How does a nanobody grip a surface where greasy side chains lie among charged ones? On this bacterial arsenate reductase, a strand offers backbone hydrogen bonds, isoleucines and leucines form a nonpolar patch between that strand and a helix, and several lysines lie close by. A binder has to cover the patch without leaving polar groups buried and unpaired.

Target sequence: MKLYGIPNCNTVKKARTWLTKNHIDIPFHDFKKQGVSEELLKAWLKQVNWEKLVNRQGTTWRQLPDEAKAAVCDESSAIRLMLEKSSVIKRPVLEMDGKIILGFDEAIYQTLFRTK

Starting nanobody: EVQLLESGGGLVQPGGSLRLSCAASGFTSDSPESSWVRQAPGKGPEWVSGIIEPFDKIYYARSVEGRFTISRDNSKNTLYLQMNSLRAEDTAVYYCAKSDGIILGGDDDDFDHRGQGTLVTVSS

Computed backbone of the complex, before any changes:
């Protein structure tokens, strides 16, 4: 299991606080410090459409010029953007048993981590 | 051309029970998330319960845990919500929803697919 994101993001902070509070110690991958590989993005895009993985509601996307937004029109162009500007990637990403889960919800995390 | 049709709503007294059904068509069995969402008058949508298929996990909102039971019948492509011990605060339009990915707490609000809803009114 692994958690990916940007540590200063509010939703990532909520997820990490919940994990710590529940004594769940999993590795954290910081997009800014550790980077993002094309191979990782391709593996994730086998599970979700690129339109779900690119956070078009976030500040990084909204600050792009209209021309740059229009250039993101398929998986290949989305990967290029996410490699260049990792802040556009929806976060946190929880990787569990080879599947990815985007975002955070306390009740759903409670269920995912309860084996009892 | 995925279609979802909710049914089973109605007027019920507090403490009563209802069973909601959601008939799905046009699905393959590859939707990783199926859920019930409700919207009370003048409020935003609230996730009630769902199934995360790849992990075989069922979740409930705290407000309904122990009272509501989600289930499915894959042979009929139908999702159910059994609602017991109903309270006035359960009054809402209930929607079933399906997603093409496992996406939590999204500002996209989306459900890739959502039905038109069924009204549940809990009143003495």
């Amino acid at each position: 299991m692994k958690l990916y994101g940007i540590p200063n993001c509010n939703t990532v902070k909520k997820a990490r606080t919940w994990l710590t509070k529940n004594h769940i110690d999993i590795p954290f991958h910081d997009f800014k410090k550790q980077g993002v590989s094309e191979e990782l993005l391709k593996a994730w895009l086998k599970q979700v459409n690129w339109e779900k993985l690119v956070n078009r509601q976030g500040t990084t996307w909204r600050q792009l010029p209209d021309e740059a937004k229009a250039a993101v029109c398929d998986e290949s162009s989305a990967i290029r953007l996410m490699l260049e500007k990792s802040s556009v990637i929806k976060r946190p990403v929880l990787e569990m048993d080879g599947k990815i889960i985007l975002g955070f919800d306390e009740a759903i995390y409670q269920t995912l981590f309860r084996t009892k | 051309e995925v279609q979802l049709l909710e049914s089973g709503g109605g007027l019920v007294q507090p403490g009563g029970s209802l069973r909601l059904s959601c008939a799905a068509s046009g699905f393959t069995s590859d939707s990783p998330e199926s859920s019930w969402v409700r919207q009370a008058p003048g409020k935003g949508p609230e996730w009630v319960s769902g199934i995360i298929e790849p992990f075989d996990k069922i979740y409930y909102a705290r407000s309904v845990e122990g009272r509501f039971t989600i289930s499915r019948d894959n042979s009929k492509n139908t999702l159910y919500l059994q609602m017991n011990s109903l309270r006035a605060e359960d009054t809402a339009v209930y929607y079933c929803a399906k997603s093409d990915g496992i996406i939590l707490g999204g500002d996209d609000d989306d459900f890739d697919h959502r039905g038109q809803g069924t009204l549940v009114t809990v009143s003495s």

Nothing here is measured: all structures and effects on binding are a model's predictions. Numbering runs sequentially along each chain, not by an antibody scheme, and residues belong to the binder unless marked as the target's. Each trial is made from, and compared with, the best design so far, called the parent.

## Trial 1

Good or bad for binding: F55K+D100N?

Result: Bad, by prediction. In CDR2, F55 lies against target M96, D97, K99, I101 and L112, while D100 in CDR3 only grazes target Q47. The variant cannot be placed reliably, so its contacts are unknown, but lysine seems a poor replacement for a ring among largely nonpolar neighbours. The starting design remains the parent.

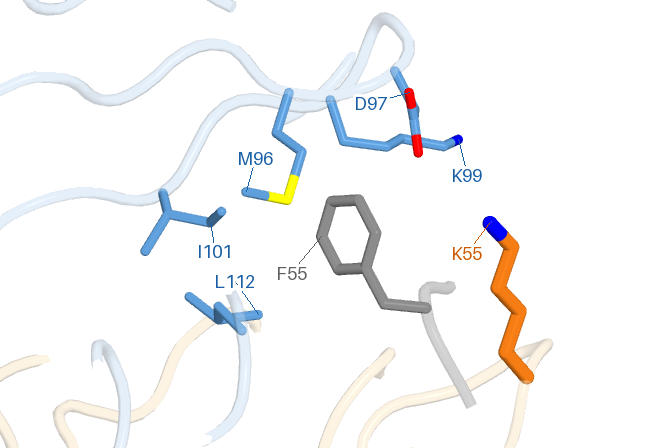
F55K overlaid on the parent's pose, with the old side chain gray, the new one orange, and target M96, D97, K99, I101 and L112 blue. In every panel, a dashed line is a polar contact in that particular model; the description keeps to bonds found in a majority of the models.

## Trial 2

How would you describe the impact of P32L+D112E on binding?

Result: Negative, the model suggests. P32 in CDR1 has no stable contact, whereas D112 in CDR3 forms a salt bridge with target K52. Glutamate keeps the charge but holds it farther out. With no dependable pose, neither substitution can be singled out.

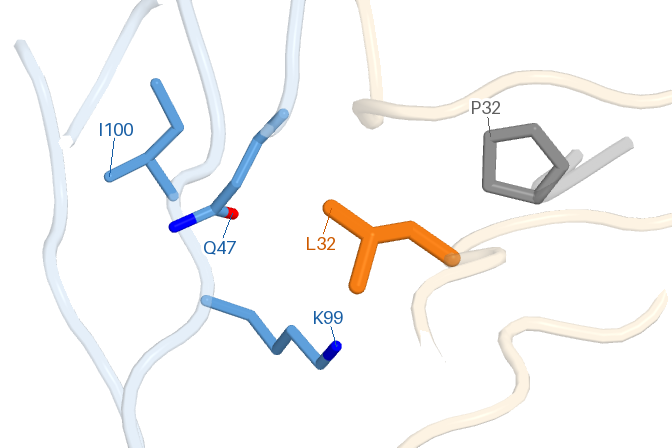
P32L, shown with target Q47, K99 and I100.

## Trial 3

Does L104I+G105A weaken binding?

Result: Yes, it is predicted to. L104 in CDR3 nestles among target I101, G103, F104, D105, I108 and Y109, and its backbone hydrogen-bonds to that of target L102. G105 just brushes target F104. The new arrangement is uncertain, though branching near the backbone or an added methyl could crowd this stretch.

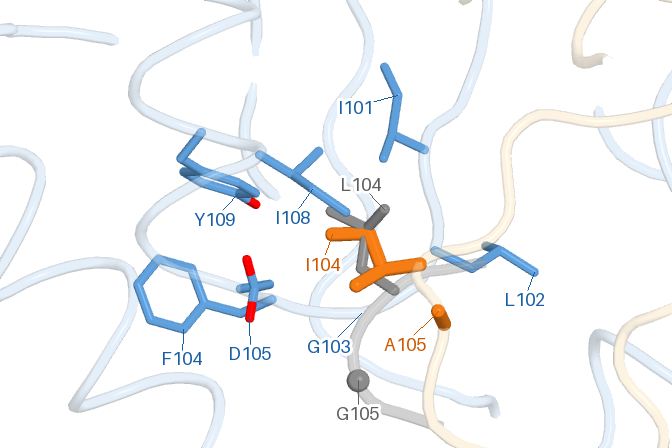
L104I+G105A, shown with target I101 through D105, I108 and Y109.

## Trial 4

Is I52M+G101I good or bad for binding?

Result: Bad, as modelled. I52 in CDR2 rests on target L112, and G101 in CDR3 lightly touches target V48. The model settles on no clear pose. Methionine's flexibility or isoleucine's bulk might be responsible.

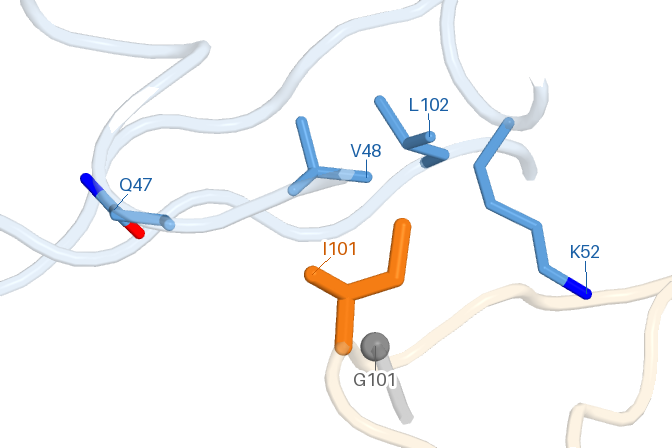
G101I, shown with target Q47, V48, K52 and L102.

## Trial 5

What impact does I102E+D107E have on binding?

Result: A negative one is predicted. In CDR3, I102 packs against target I101 and pairs its backbone with target L102, while D107 has no regular partner. The variant's contacts are unresolved, but a carboxylate would probably be costly to bury against the nonpolar strand.

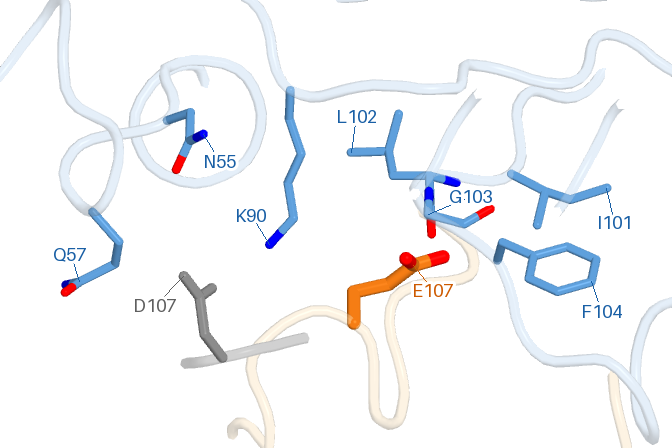
D107E overlaid on the parent's pose, with target residues including N55, Q57 and K90.

## Trial 6

Does I103L+L104S weaken binding?

Result: Yes, according to the model. I103 in CDR3 contacts target K52 and L102, and L104 spans the target's strand and helix. No trustworthy pose emerges. Small, polar serine would plausibly leave the patch underfilled, although the reshaped side chain at 103 may contribute.

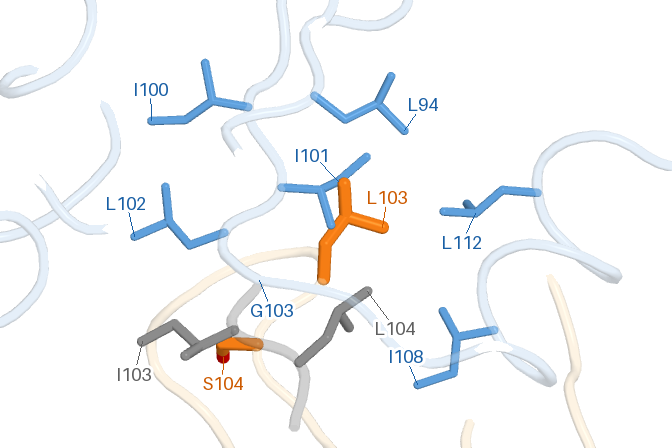
I103L+L104S overlaid on the parent's pose, with target residues including I101, L102 and I108.

## Trial 7

Good or bad for binding: Y59N+D107T?

Result: Predicted to be bad. Y59 in CDR2 leans on I108 of the target helix, while D107 makes no lasting contact. The variant's placement is unclear, but asparagine probably covers an isoleucine less well than an aromatic ring does.

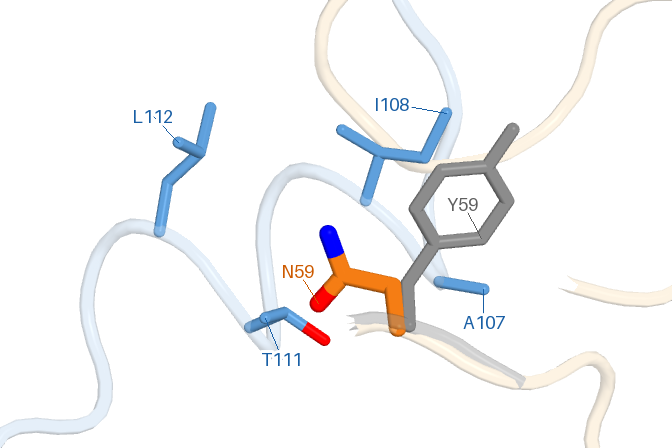
Y59N overlaid on the parent's pose, with target A107, I108, T111 and L112.

## Trial 8

How would you describe the impact of I52Y+L104T?

Result: Negative for predicted binding. Tyrosine may be too large where I52 meets target L112, and threonine offers less nonpolar surface than L104 presents to target I101 and I108. Both explanations are inferences, since the new complex is poorly defined.

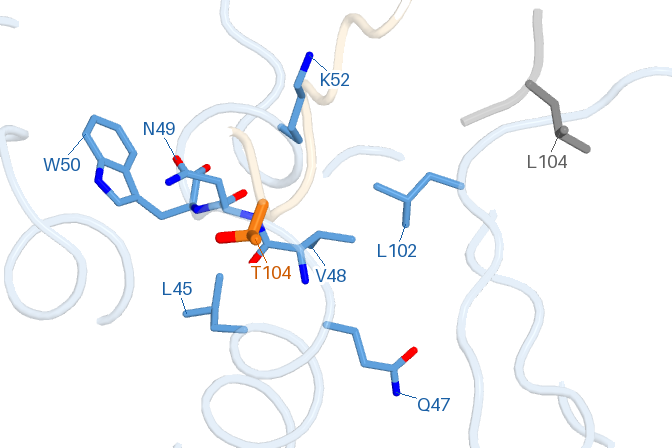
L104T overlaid on the parent's pose, with target residues including V48, K52 and L102.

## Trial 9

Does K57R+I102V weaken binding?

Result: Yes, that is the prediction. K57 in CDR2 lies along target T111 and hydrogen-bonds to the backbone of target R114, while I102 meets target I101. Both substitutions are conservative, yet the model finds no convincing pose. Shape may matter here beyond charge or greasiness alone.

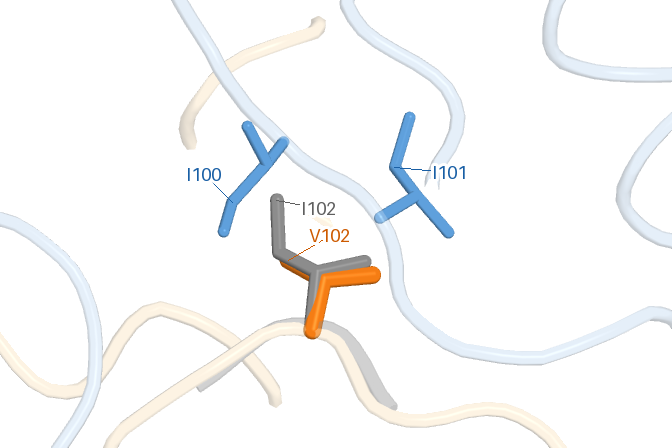
I102V, shown with target I100 and I101.

## Trial 10

Is P54R+F55M good or bad for binding?

Result: Bad, as computed. P54 in CDR2 sits against target K99, where arginine would bring like charges together and loosen the turn. Methionine lacks the flat face that F55 offers target M96, I101 and L112. Either could hurt, but the variant's geometry is undetermined.

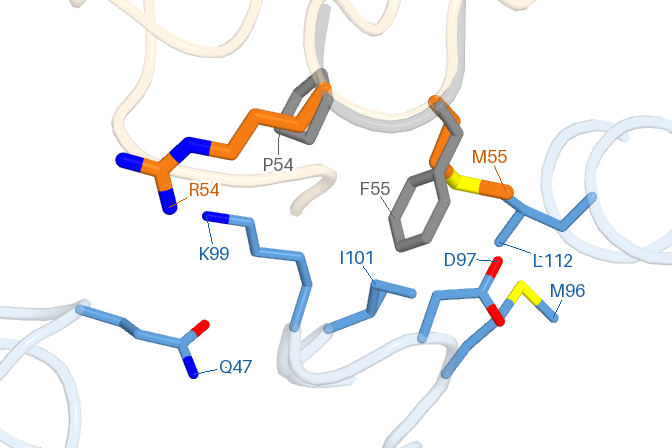
P54R+F55M overlaid on the parent's pose, with target residues including M96, K99 and L112.

## Trial 11

How does I102W+G106D affect binding?

Result: Negatively, the model predicts. Tryptophan might crowd target I101 and disturb the backbone pairing of I102 with target L102. G106 has no steady contact, though aspartate could restrict CDR3. There is no reliable pose to check either idea against, and the starting design is still the parent.

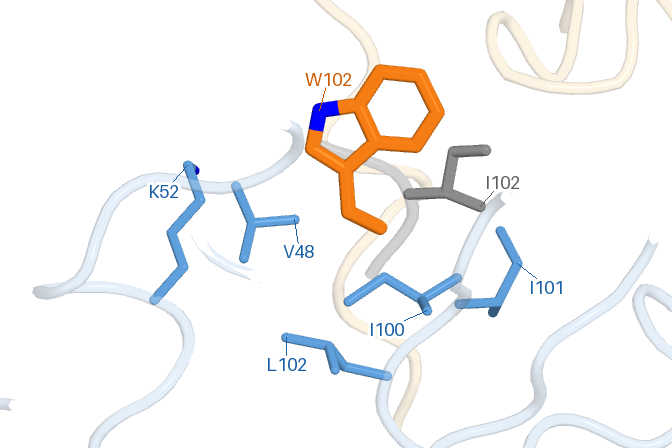
I102W, shown with target V48, K52, I100, I101 and L102.

## Trial 12

Does E33L+G101S weaken binding?

Result: No, it is predicted to strengthen it. Where G101 only skims target V48, S101 packs against it, and K57 gains a hydrogen bond to the backbone of target T111. Position 33 in CDR1 has no stable contact before or after. Serine may fill a space too small for the isoleucine of trial 4, though E33L could also contribute. This variant becomes the parent.

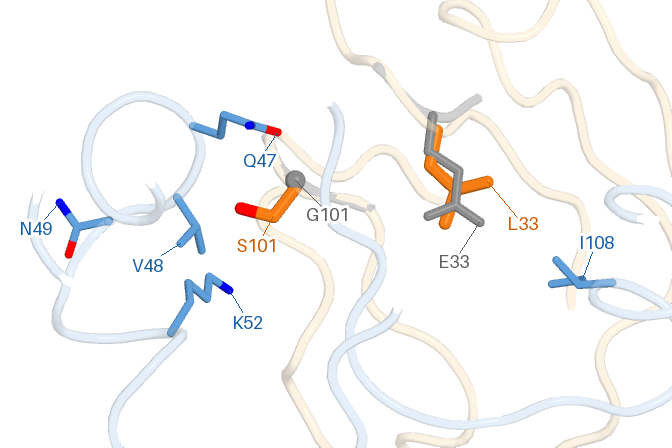
E33L+G101S, shown with target Q47, V48, N49, K52 and I108.

## Trial 13

Good or bad for binding: I52V+Y59L?

Result: Very bad, by prediction. In this parent, I52 contacts target L112, and Y59 contacts target I108 and T111. Shrinking both side chains may leave CDR2 with too little hold on the helix, although the variant cannot be positioned with confidence. The parent stays.

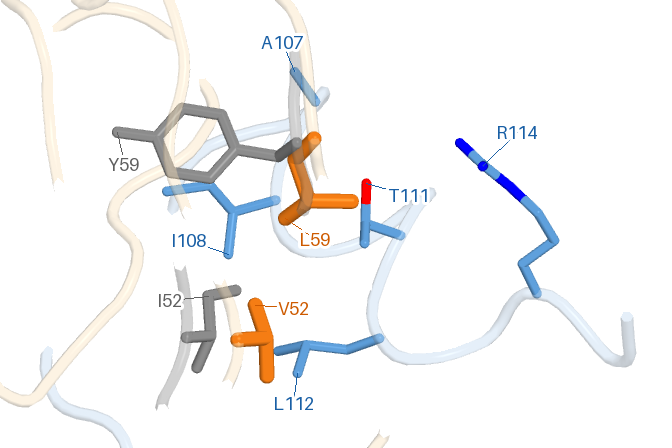
I52V+Y59L overlaid on the parent's pose, with target residues including I108, T111 and L112.

## Trial 14

How would you describe the impact of P32G+I103V on binding?

Result: Strongly positive, as modelled. V103 keeps the contacts of I103 with target K52, K90 and L102, and G32, like P32, has no steady partner. I52 gains packing with target I108 and T111, while K57 loses its hydrogen bond to target T111 and D110 loses a salt bridge to target K90. These mixed changes do not explain so large a gain; a more flexible CDR1 or a smaller residue at 103 may let the loops settle better. Both substitutions carry forward.

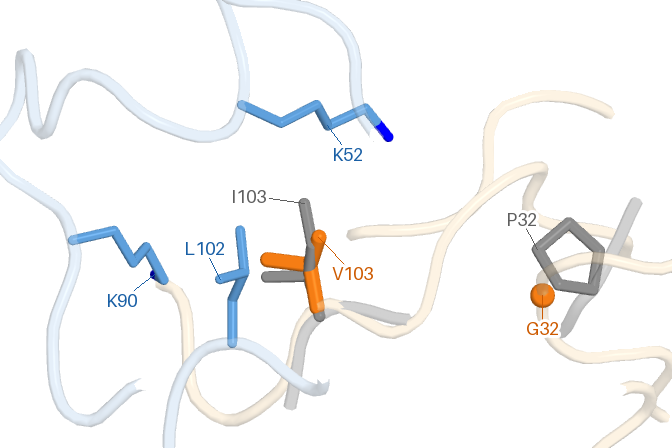
P32G+I103V, shown with target K52, K90 and L102.

## Trial 15

Does I52Y+Y59T weaken binding?

Result: Yes, and the predicted loss is large. I52 now touches target I108, T111 and L112, while Y59 only grazes target T111. The new contacts are uncertain. Tyrosine may overfill position 52, as suspected in trial 8, but neither trial isolates it. The parent is kept.

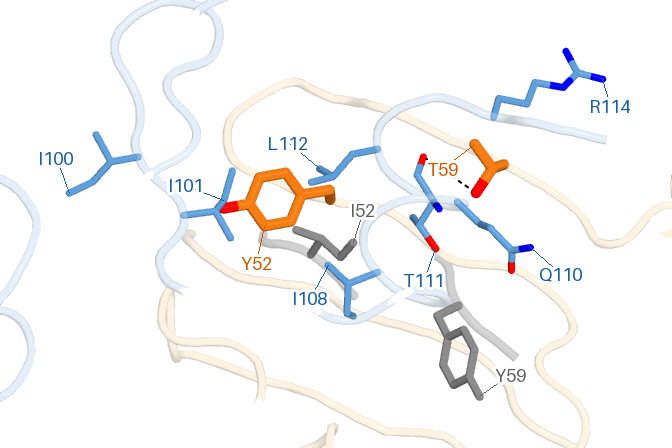
I52Y+Y59T, shown with target residues including I108, T111 and L112.

## Trial 16

Is G106L+D110S good or bad for binding?

Result: Good, the model predicts. Neither new CDR3 residue holds a steady contact, and the faint touch of D110 on target K52 disappears. Elsewhere, S101 gains a hydrogen bond to target K52, D109 packs against that lysine, and F55 gains contact with target D97, while I52 leaves target I108. The benefit appears indirect, perhaps through loop shape. This variant becomes the parent.

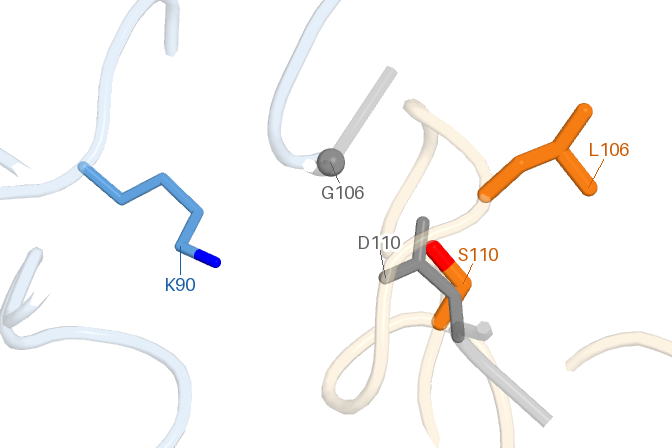
G106L+D110S, shown with target K90.

## Trial 17

What impact does V103I+L104P have on binding?

Result: A strongly negative one is predicted. I103 meets target K52 and L102 just as V103 does. P104 retains most of leucine's neighbours but loses target Y109 and the backbone hydrogen bond with target L102. S101 and D109 also let go of target K52, and F55 of target I101, although I52 regains target I108. Proline has no backbone NH to donate, which makes it the likely cause, but the reversal at 103 may share the blame. The parent stands.

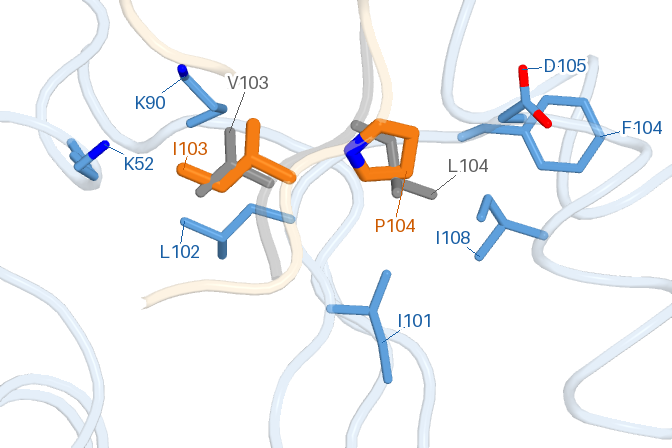
V103I+L104P, shown with target residues including K52, I101, L102 and I108.

## What this target wants

The best design comes from trial 16. It carries P32G+E33L+G101S+I103V+G106L+D110S, has a confidently modelled interface, and is predicted to bind far better than the start.

Final nanobody: EVQLLESGGGLVQPGGSLRLSCAASGFTSDSGLSSWVRQAPGKGPEWVSGIIEPFDKIYYARSVEGRFTISRDNSKNTLYLQMNSLRAEDTAVYYCAKSDSIVLGLDDDSFDHRGQGTLVTVSS

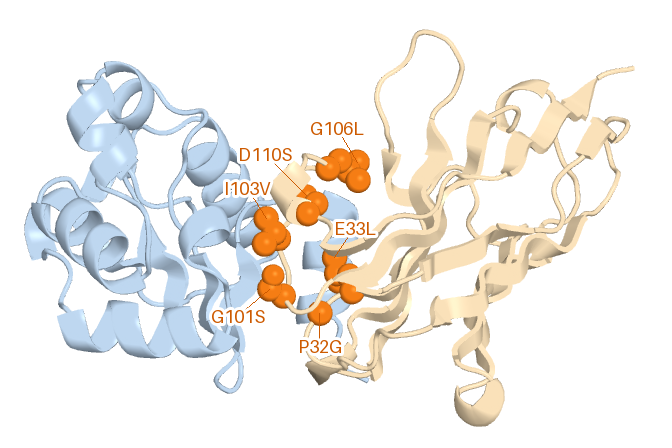
The final complex, with the target pale blue, the binder pale orange, and side chains that differ from the start as orange spheres.

The predictions favor a CDR3 that runs along the target strand, with I102 and L104 hydrogen-bonded to the backbone of target L102. The favored side chains are aliphatic: isoleucine at 102, valine at 103, and leucine at 104 reaching target I108 and Y109. Around them, polar residues meet the lysines. A small S101 hydrogen-bonds to target K52, D100 and D112 form salt bridges with it, and D109 pairs with target K90.

In CDR2, the favored arrangement has aromatic F55 between the target's strand and helix, P54 against target K99, and I52 and Y59 covering the helix alongside framework W47. K57 hydrogen-bonds to the backbone of target L112 and R114.

The predictions disfavor variants that replace L104 or I102, remove the ring at 55 or 59, or resize I52, though each such substitution is tested only with a partner. Every predicted gain instead pairs a modest change at or beside the interface with one at a position that has no steady target contact.